# Mutating a nanobody against a DUF4468 protein

The target was a DUF4468 domain-containing protein from Flavobacteriaceae, possibly just one domain of it. Its site comprised a loop (L83 to S87), helical residues including F88 and L91, and strand residues between S123 and I130. All structures and binding effects here were model predictions, and experiments might disagree.

Target: MNKIFILFSLVSVLTFGQENYNFQIVNNQLEWQYVYETEMTKSEIEGLLKSNGIFKNLSINENLITGNIENISADYKGAGKTLMGTSFYVLNSTINGFFMFEFKDGKYRISLNGINLRTTNESSYGVISIASANAINPLSAYVIKNSKLRNVFLSNGDAKIYNHTFYTLFDFSKYQIKTTDW

Starting nanobody: QVQLVESGGGSVQAGGSLRLSCAASGNGYIVYVMGWFRQGPGKEREGVASILISTGITYYTDSVKGRFTISQDNAKNTIYLQMNSLKPEDTAMYFCAGRFVRPSPDGGLVESMYWGRGTQVTVSS

Structure prediction before any mutation:
Amino acid sequence: MNKIFILFSLVSVLTFGQENYNFQIVNNQLEWQYVYETEMTKSEIEGLLKSNGIFKNLSINENLITGNIENISADYKGAGKTLMGTSFYVLNSTINGFFMFEFKDGKYRISLNGINLRTTNESSYGVISIASANAINPLSAYVIKNSKLRNVFLSNGDAKIYNHTFYTLFDFSKYQIKTTDW
Amino acid sequence: QVQLVESGGGSVQAGGSLRLSCAASGNGYIVYVMGWFRQGPGKEREGVASILISTGITYYTDSVKGRFTISQDNAKNTIYLQMNSLKPEDTAMYFCAGRFVRPSPDGGLVESMYWGRGTQVTVSS
């Protein structure tokens, strides 16, 4: 029923009352998930995914597409945040992940899993290492404690930044459609 | 234990220039973002400019773009704010701020924000 779909979309777009910013813990693993309404067909979205270098390693089945995103920068500016208002691990990393695209009539669902952060810059003080360049750590290591999302992640703006980044990334209405009628 | 010390404030005529400095110190912490905030008479404190120390990426509030420049000297743990084409509305107390990170005893990271005491900038018509 579209009522539940519309409710999730409105809550995510308005951001008020979005307690977990579309993050959830599934089988003890962190997942970001959102359902979009769309006028686009699965075939049109396939074309966008194939033509855009952001979406890699595509595997396409009847109602399921899987792939990877790599080297994505968190869009703290688009989320209304500043450098000063953004946590170190958010600023000093790029994002990799595994996505699942599931299409139903008039809507699609994105599930982003295996969310990993690659450290971009070395940070140390004397012999004390805070971050090692190119080290890879799961986002869950920063945002989950005792099998729950940390309250600080949900309240300090970090969850809002990631939610905005992923929402914008998978909003296919914003991409230029590559036409076959040339 | 972290200390931020501002300098360079003062009075100038409209159209003039000033250069603010802020030196950061503290054992066991790494500063990763530094910047400037300001508070004018009867106004709330607002962000002005900031810099990501590792890359030099900057941010400016719209009202100062093209007029103010933030820069860094990492050998001295110091940032600067070059303020050109000053306007009376730039009159404010300017505060240095920094976000710092250190290792936690339990293996995570602890982040903190520190403020300087401020330096007054007054721009007369």

Numbering is sequential along each chain, following no antibody scheme. Every mutation was made in the binder, on the baseline, meaning the best design up to that point.

## I30→V, E111→T, M113→Y

I30 lay against target S123, S124, Y125 and I130. E111 touched target S87 and hydrogen-bonded to F88's backbone, while M113 met target M84. With these mutations, the complex was predicted to form less readily. Y113 kept its contact, but V30 lost S123 and T111 disengaged. Either loss could have mattered.

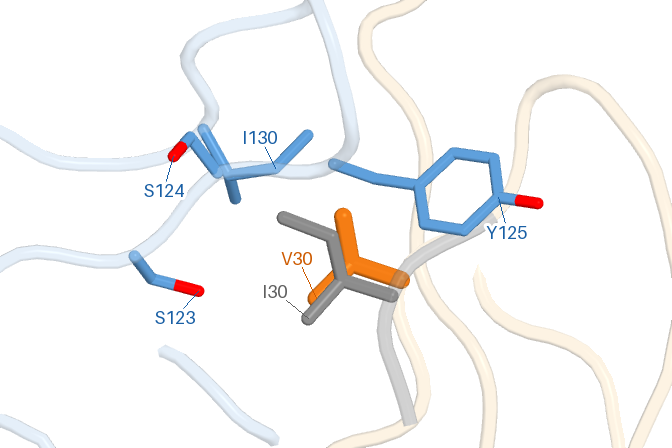
I30→V beside target S123, S124, Y125 and I130, with the old side chain gray, the new orange and target residues blue. Only one of the repeated predictions is pictured each time, with dashes for its possible hydrogen bonds; the text goes by what most predictions agree on, which may be fewer bonds.

## Y32→F, V33→T, L52→R

Y32 touched target S87, F88 and L91 and hydrogen-bonded to the T86 and F88 backbone. V33 and L52 both met target L83. This variant was predicted to bind far worse. It had no reliable placement, perhaps because polar groups suited the greasy L83 poorly.

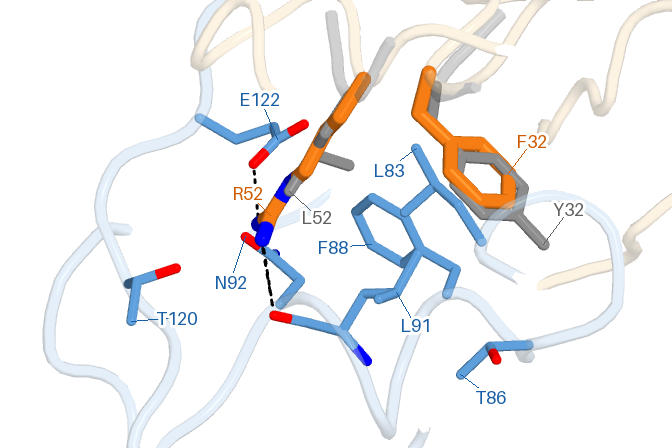
Y32→F and L52→R near target L83, T86, F88 and L91.

## G98→Y

G98 only grazed target M84. The predicted result was a loss relative to the baseline. Tyrosine also just grazed M84, and although Y59 reached target L83, L109 left target F88. The added bulk may have disturbed CDR3, the third binding loop.

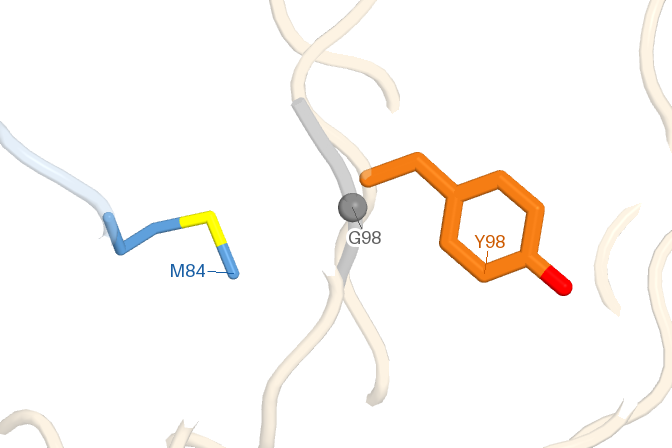
G98→Y beside target M84.

## S50→Y

S50 brushed target L83 and M84. The variant's predicted affinity increased, making it the baseline. Tyrosine rested against target T82, L83 and M84, probably filling space that serine had left open.

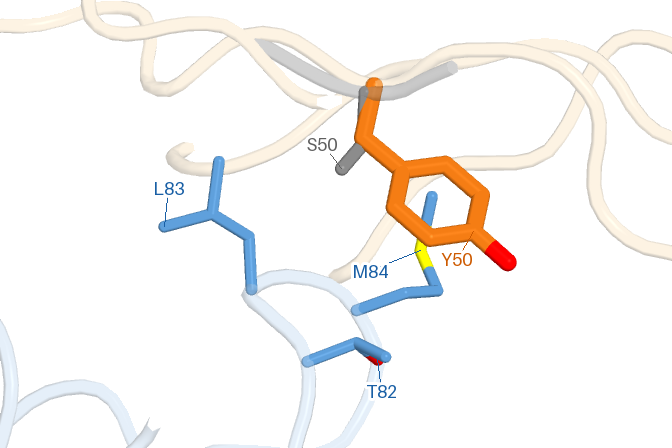
S50→Y beside target T82, L83 and M84.

## Y29→S, Y32→F, P103→L

Y29 skimmed target Y125, Y32 hydrogen-bonded to the target backbone beside F88, and P103 touched target I128 and I130. The modelled variant plausibly bound better, and all three mutations were kept. F32 gave up the hydrogen bonds but retained target S87, F88 and L91, while R99 gained a bond to target T86's backbone. S29 and L103 kept their predecessors' contacts. No single mutation could be credited.

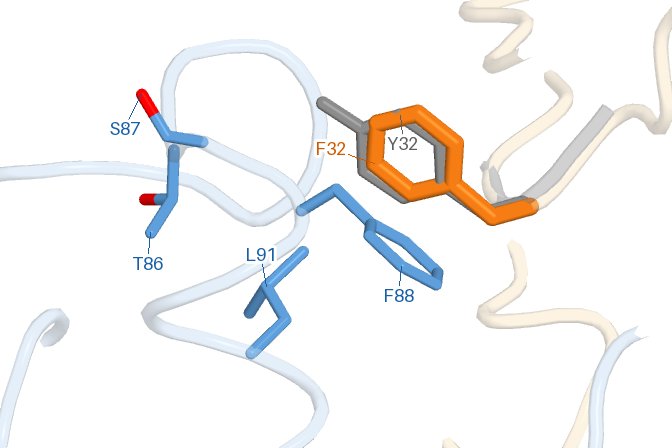
Y32→F beside target T86, S87, F88 and L91.

## G28→W

G28's backbone hydrogen-bonded to target Y125. Tryptophan seemed to leave predicted affinity far lower. No dependable complex emerged, suggesting that this spot needed glycine's small size or backbone flexibility.

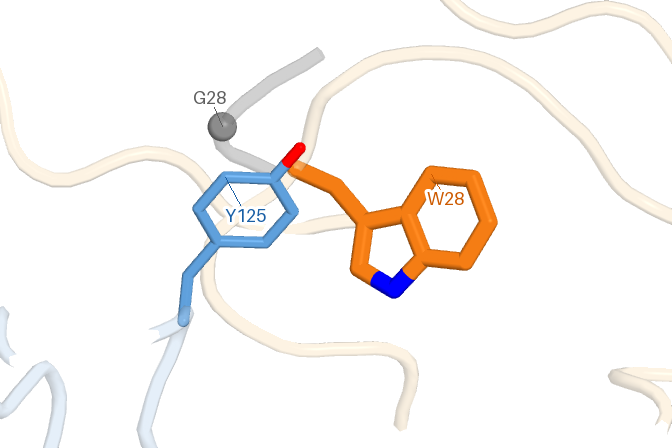
G28→W, overlaid on the earlier pose, near target Y125.

## Y50→S, T58→I, E111→D

Y50 lay against target T82 to M84, T58 had no lasting contact, and E111 touched target S87 and F88. With these mutations, the complex was predicted to form more readily, and this became the baseline. D111 kept only the hydrogen bond to F88's backbone, S50 again brushed L83 and M84, and I58 stayed clear. The contacts did not explain the gain, but Y50 was evidently dispensable in this combination.

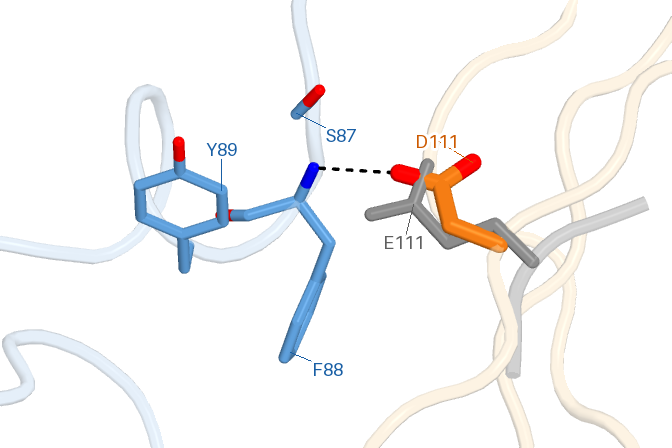
E111→D beside target S87, F88 and Y89.

## F32→W

F32 sat against target S87, F88 and L91. The variant was predicted to bind much worse. Tryptophan added contact with target T86, while R99 lost its hydrogen bond there, so the larger ring may have crowded the arginine.

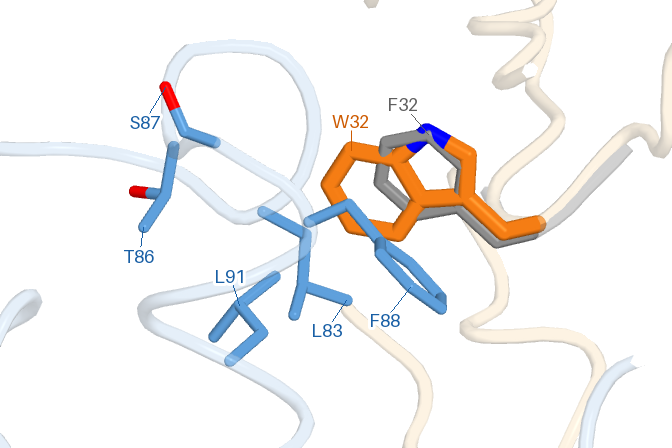
F32→W beside target T86, S87, F88 and L91.

## I57→L, R99→Q, V101→P

I57 grazed target Y76 and L83. R99 lay along target M84, hydrogen-bonding to the M84 and T86 backbone, and V101 touched target F88 and I130. The prediction was a large loss. L57 met Y76, Q99 bonded to the backbone of target G85 and T86, and P101 kept valine's partners. However, the binder shifted, and G26 and G28 lost their bonds to target Y125, which probably outweighed the new contacts.

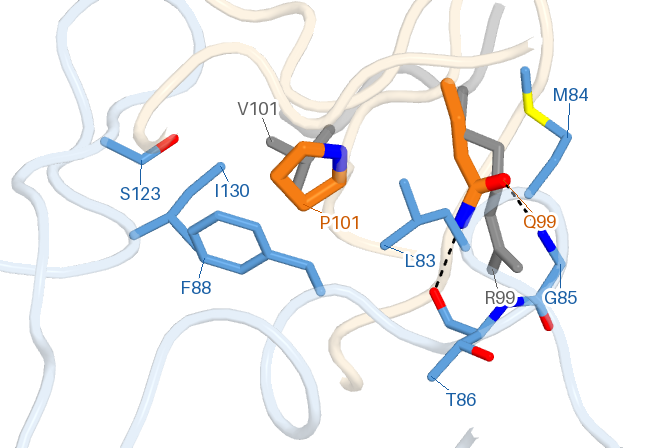
R99→Q and V101→P near target M84, G85, T86, F88 and I130.

## R99→I

R99 was hydrogen-bonded to the backbone of target M84 and T86. Predicted affinity decreased sharply. The binder found no trustworthy position, likely because isoleucine's side chain cannot donate hydrogen bonds.

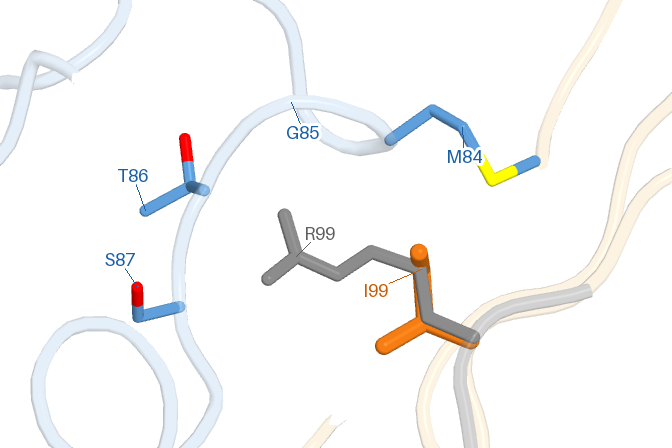
R99→I, overlaid on the earlier pose, near target M84 to S87.

## G28→T, I30→L, M113→A

G28 bonded to target Y125, I30 touched target S123, Y125 and I130, and M113 met target M84. In the model, this variant plausibly bound far worse. Its placement was uncertain. Losing G28 was a likely contributor, given the tryptophan result, but was not isolated here.

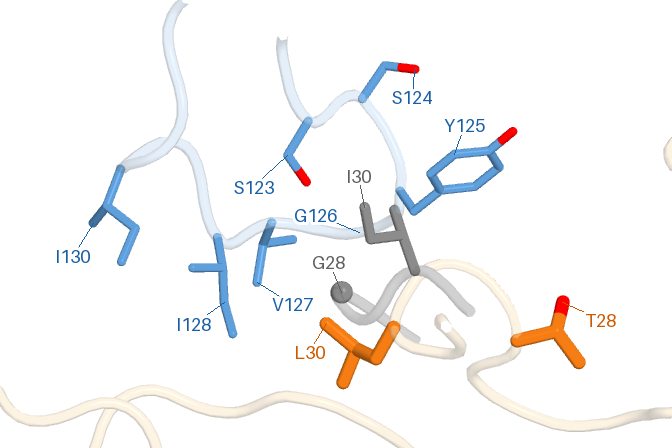
I30→L and G28→T near target S123, Y125 and I130.

## R99→Y

R99 both touched target M84 and bonded to that loop's backbone. Tyrosine seemed to leave predicted affinity much lower. No convincing complex formed, presumably because a rigid ring with one hydroxyl could not replace arginine's flexible reach and multiple donors.

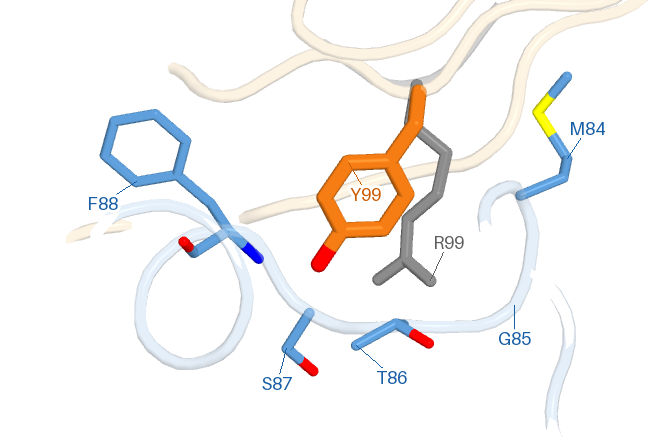
R99→Y, overlaid on the earlier pose, near target M84 to F88.

## F32→Y, L52→W, G98→W

F32 touched target S87, F88 and L91, L52 met target L83, and G98 skimmed target M84. With these mutations, the complex was predicted to form far less readily. Y32 regained its hydrogen bonds and W52 extended to target L91 and N92, but G26 and R99 lost bonds to target Y125 and T86. L109 left target F88, as it had with Y98, hinting again that bulk at 98 distorted CDR3.

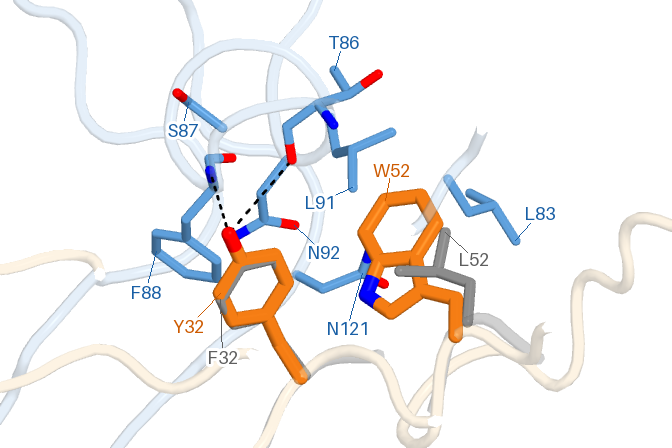
F32→Y and L52→W near target L83, T86, F88, L91 and N92.

## G35→W

G35 made only glancing contact with target M84. The variant was predicted to bind far worse. It could not be placed reliably, perhaps because tryptophan occupied the room M84 needed.

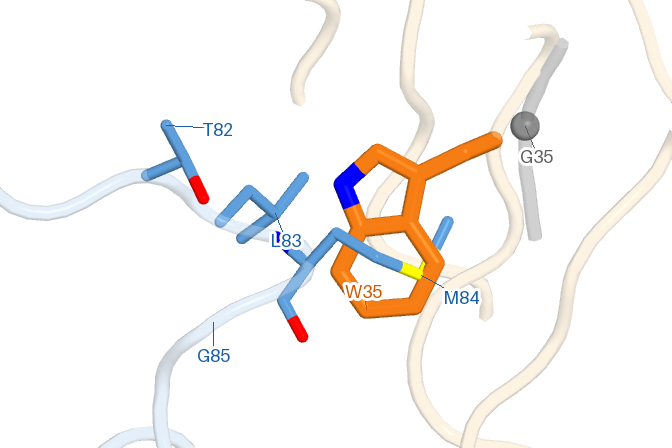
G35→W, overlaid on the earlier pose, near target T82 to G85.

## I51→T

I51 brushed target L83. The predicted result was rough parity, and the baseline stayed unchanged. Threonine's contact was equally faint, suggesting that this side chain contributed little.

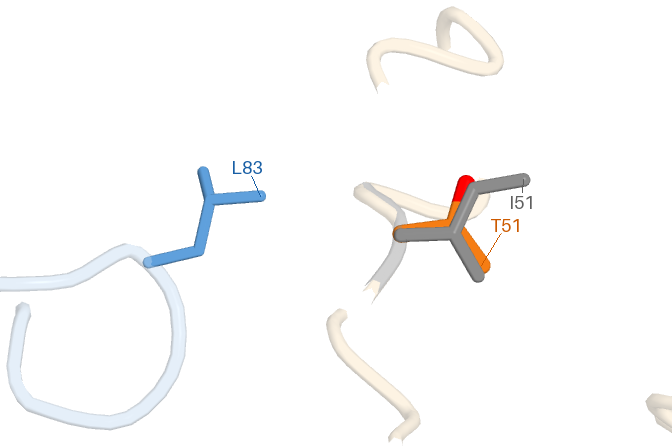
I51→T near target L83.

## G26→L, S54→N, L103→W

G26's backbone bonded to target Y125, S54 touched target N121, and L103 met target I130. Predicted affinity decreased greatly. N54 gained a hydrogen bond to target S123, and W103 to target S129's backbone. L26 still touched Y125, but neither it nor G28 bonded there, a loss the new bonds apparently could not offset.

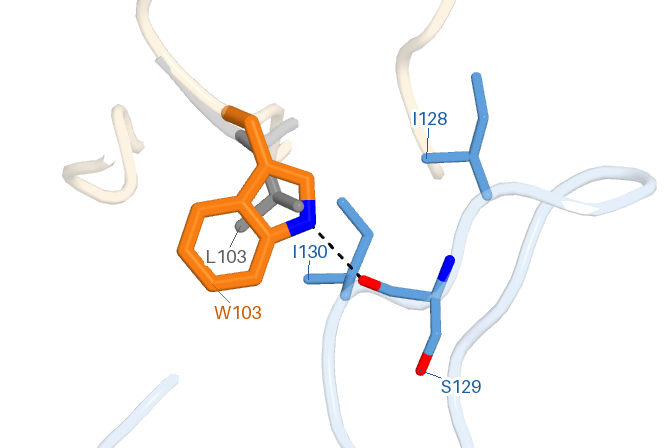
L103→W beside target I128, S129 and I130.

## G28→P, R102→H, L103→M

G28 bonded to target Y125, while R102 grazed target I130 and L103 rested against it. The modelled variant plausibly bound much worse. It lacked a credible placement. Proline restricts the backbone and has no amide hydrogen, making it a suspect, though an unproven one.

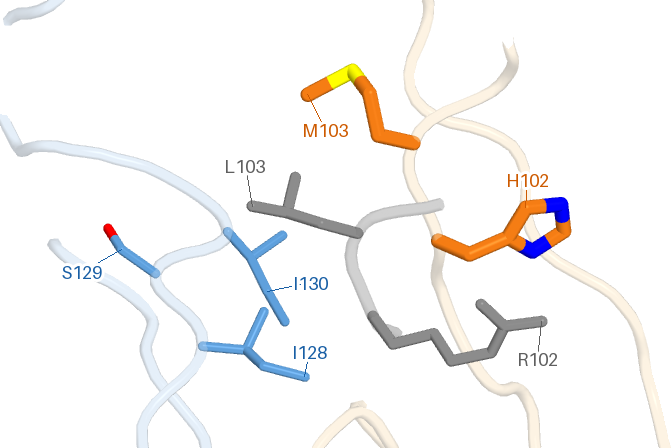
L103→M and R102→H near target I128, S129 and I130.

## F32→S, G35→F, A97→I

F32 lay against target S87, F88 and L91, while G35 skimmed target M84 and A97 touched it. These mutations seemed to leave predicted affinity far lower. No reliable complex appeared. Removing the ring at 32, crowding M84, or both could have been responsible.

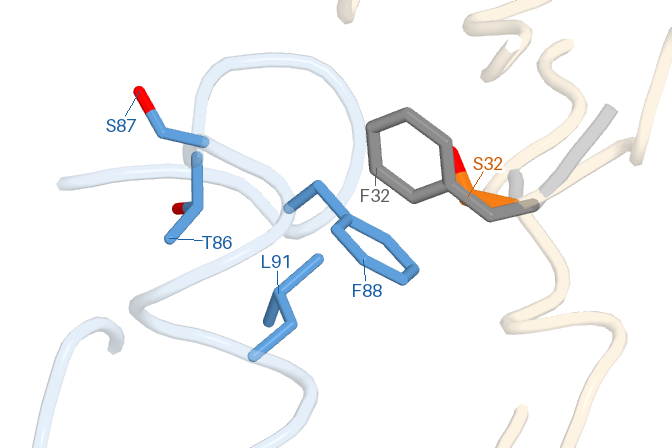
F32→S, overlaid on the earlier pose, near target T86, S87, F88 and L91.

## The resulting design and its interface

The best design carried Y29→S, Y32→F, T58→I, P103→L and E111→D, with position 50 back to serine. It was predicted to bind far better than the start, with a confidently modelled interface.

Final nanobody: QVQLVESGGGSVQAGGSLRLSCAASGNGSIVFVMGWFRQGPGKEREGVASILISTGIIYYTDSVKGRFTISQDNAKNTIYLQMNSLKPEDTAMYFCAGRFVRLSPDGGLVDSMYWGRGTQVTVSS

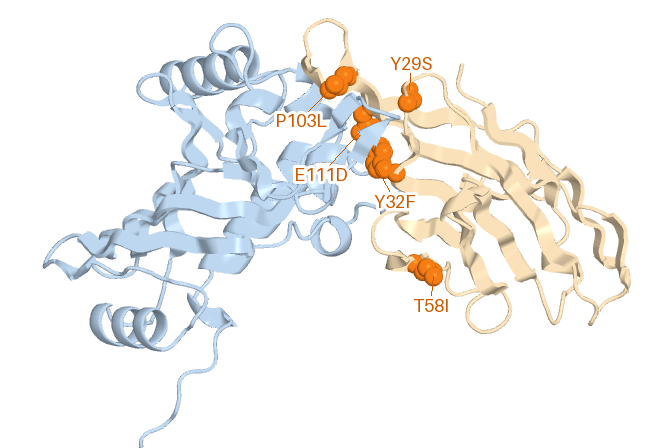
The final complex, with the target pale blue, the binder pale orange and side chains differing from the start as orange spheres.

The predictions favored a largely nonpolar cradle for target L83 and M84, built from binder V33, F37, L52, A97 and M113, with glycine left at 35 and 98. Target F88 and I130 were covered by the binder's aliphatic I30, V101, L103 and L109. Binder position 32 suited a single aromatic ring against target F88 and L91, with phenylalanine in the best design.

The favored polar anchors were binder R99 on the backbone of target M84 and T86, D111 on that of target F88, and the backbones of G26 and G28 on target Y125. The predictions argued against replacing those glycines or R99, placing tryptophan at 32 or 35, adding bulk at 98, and gaining new contacts at the expense of these anchors.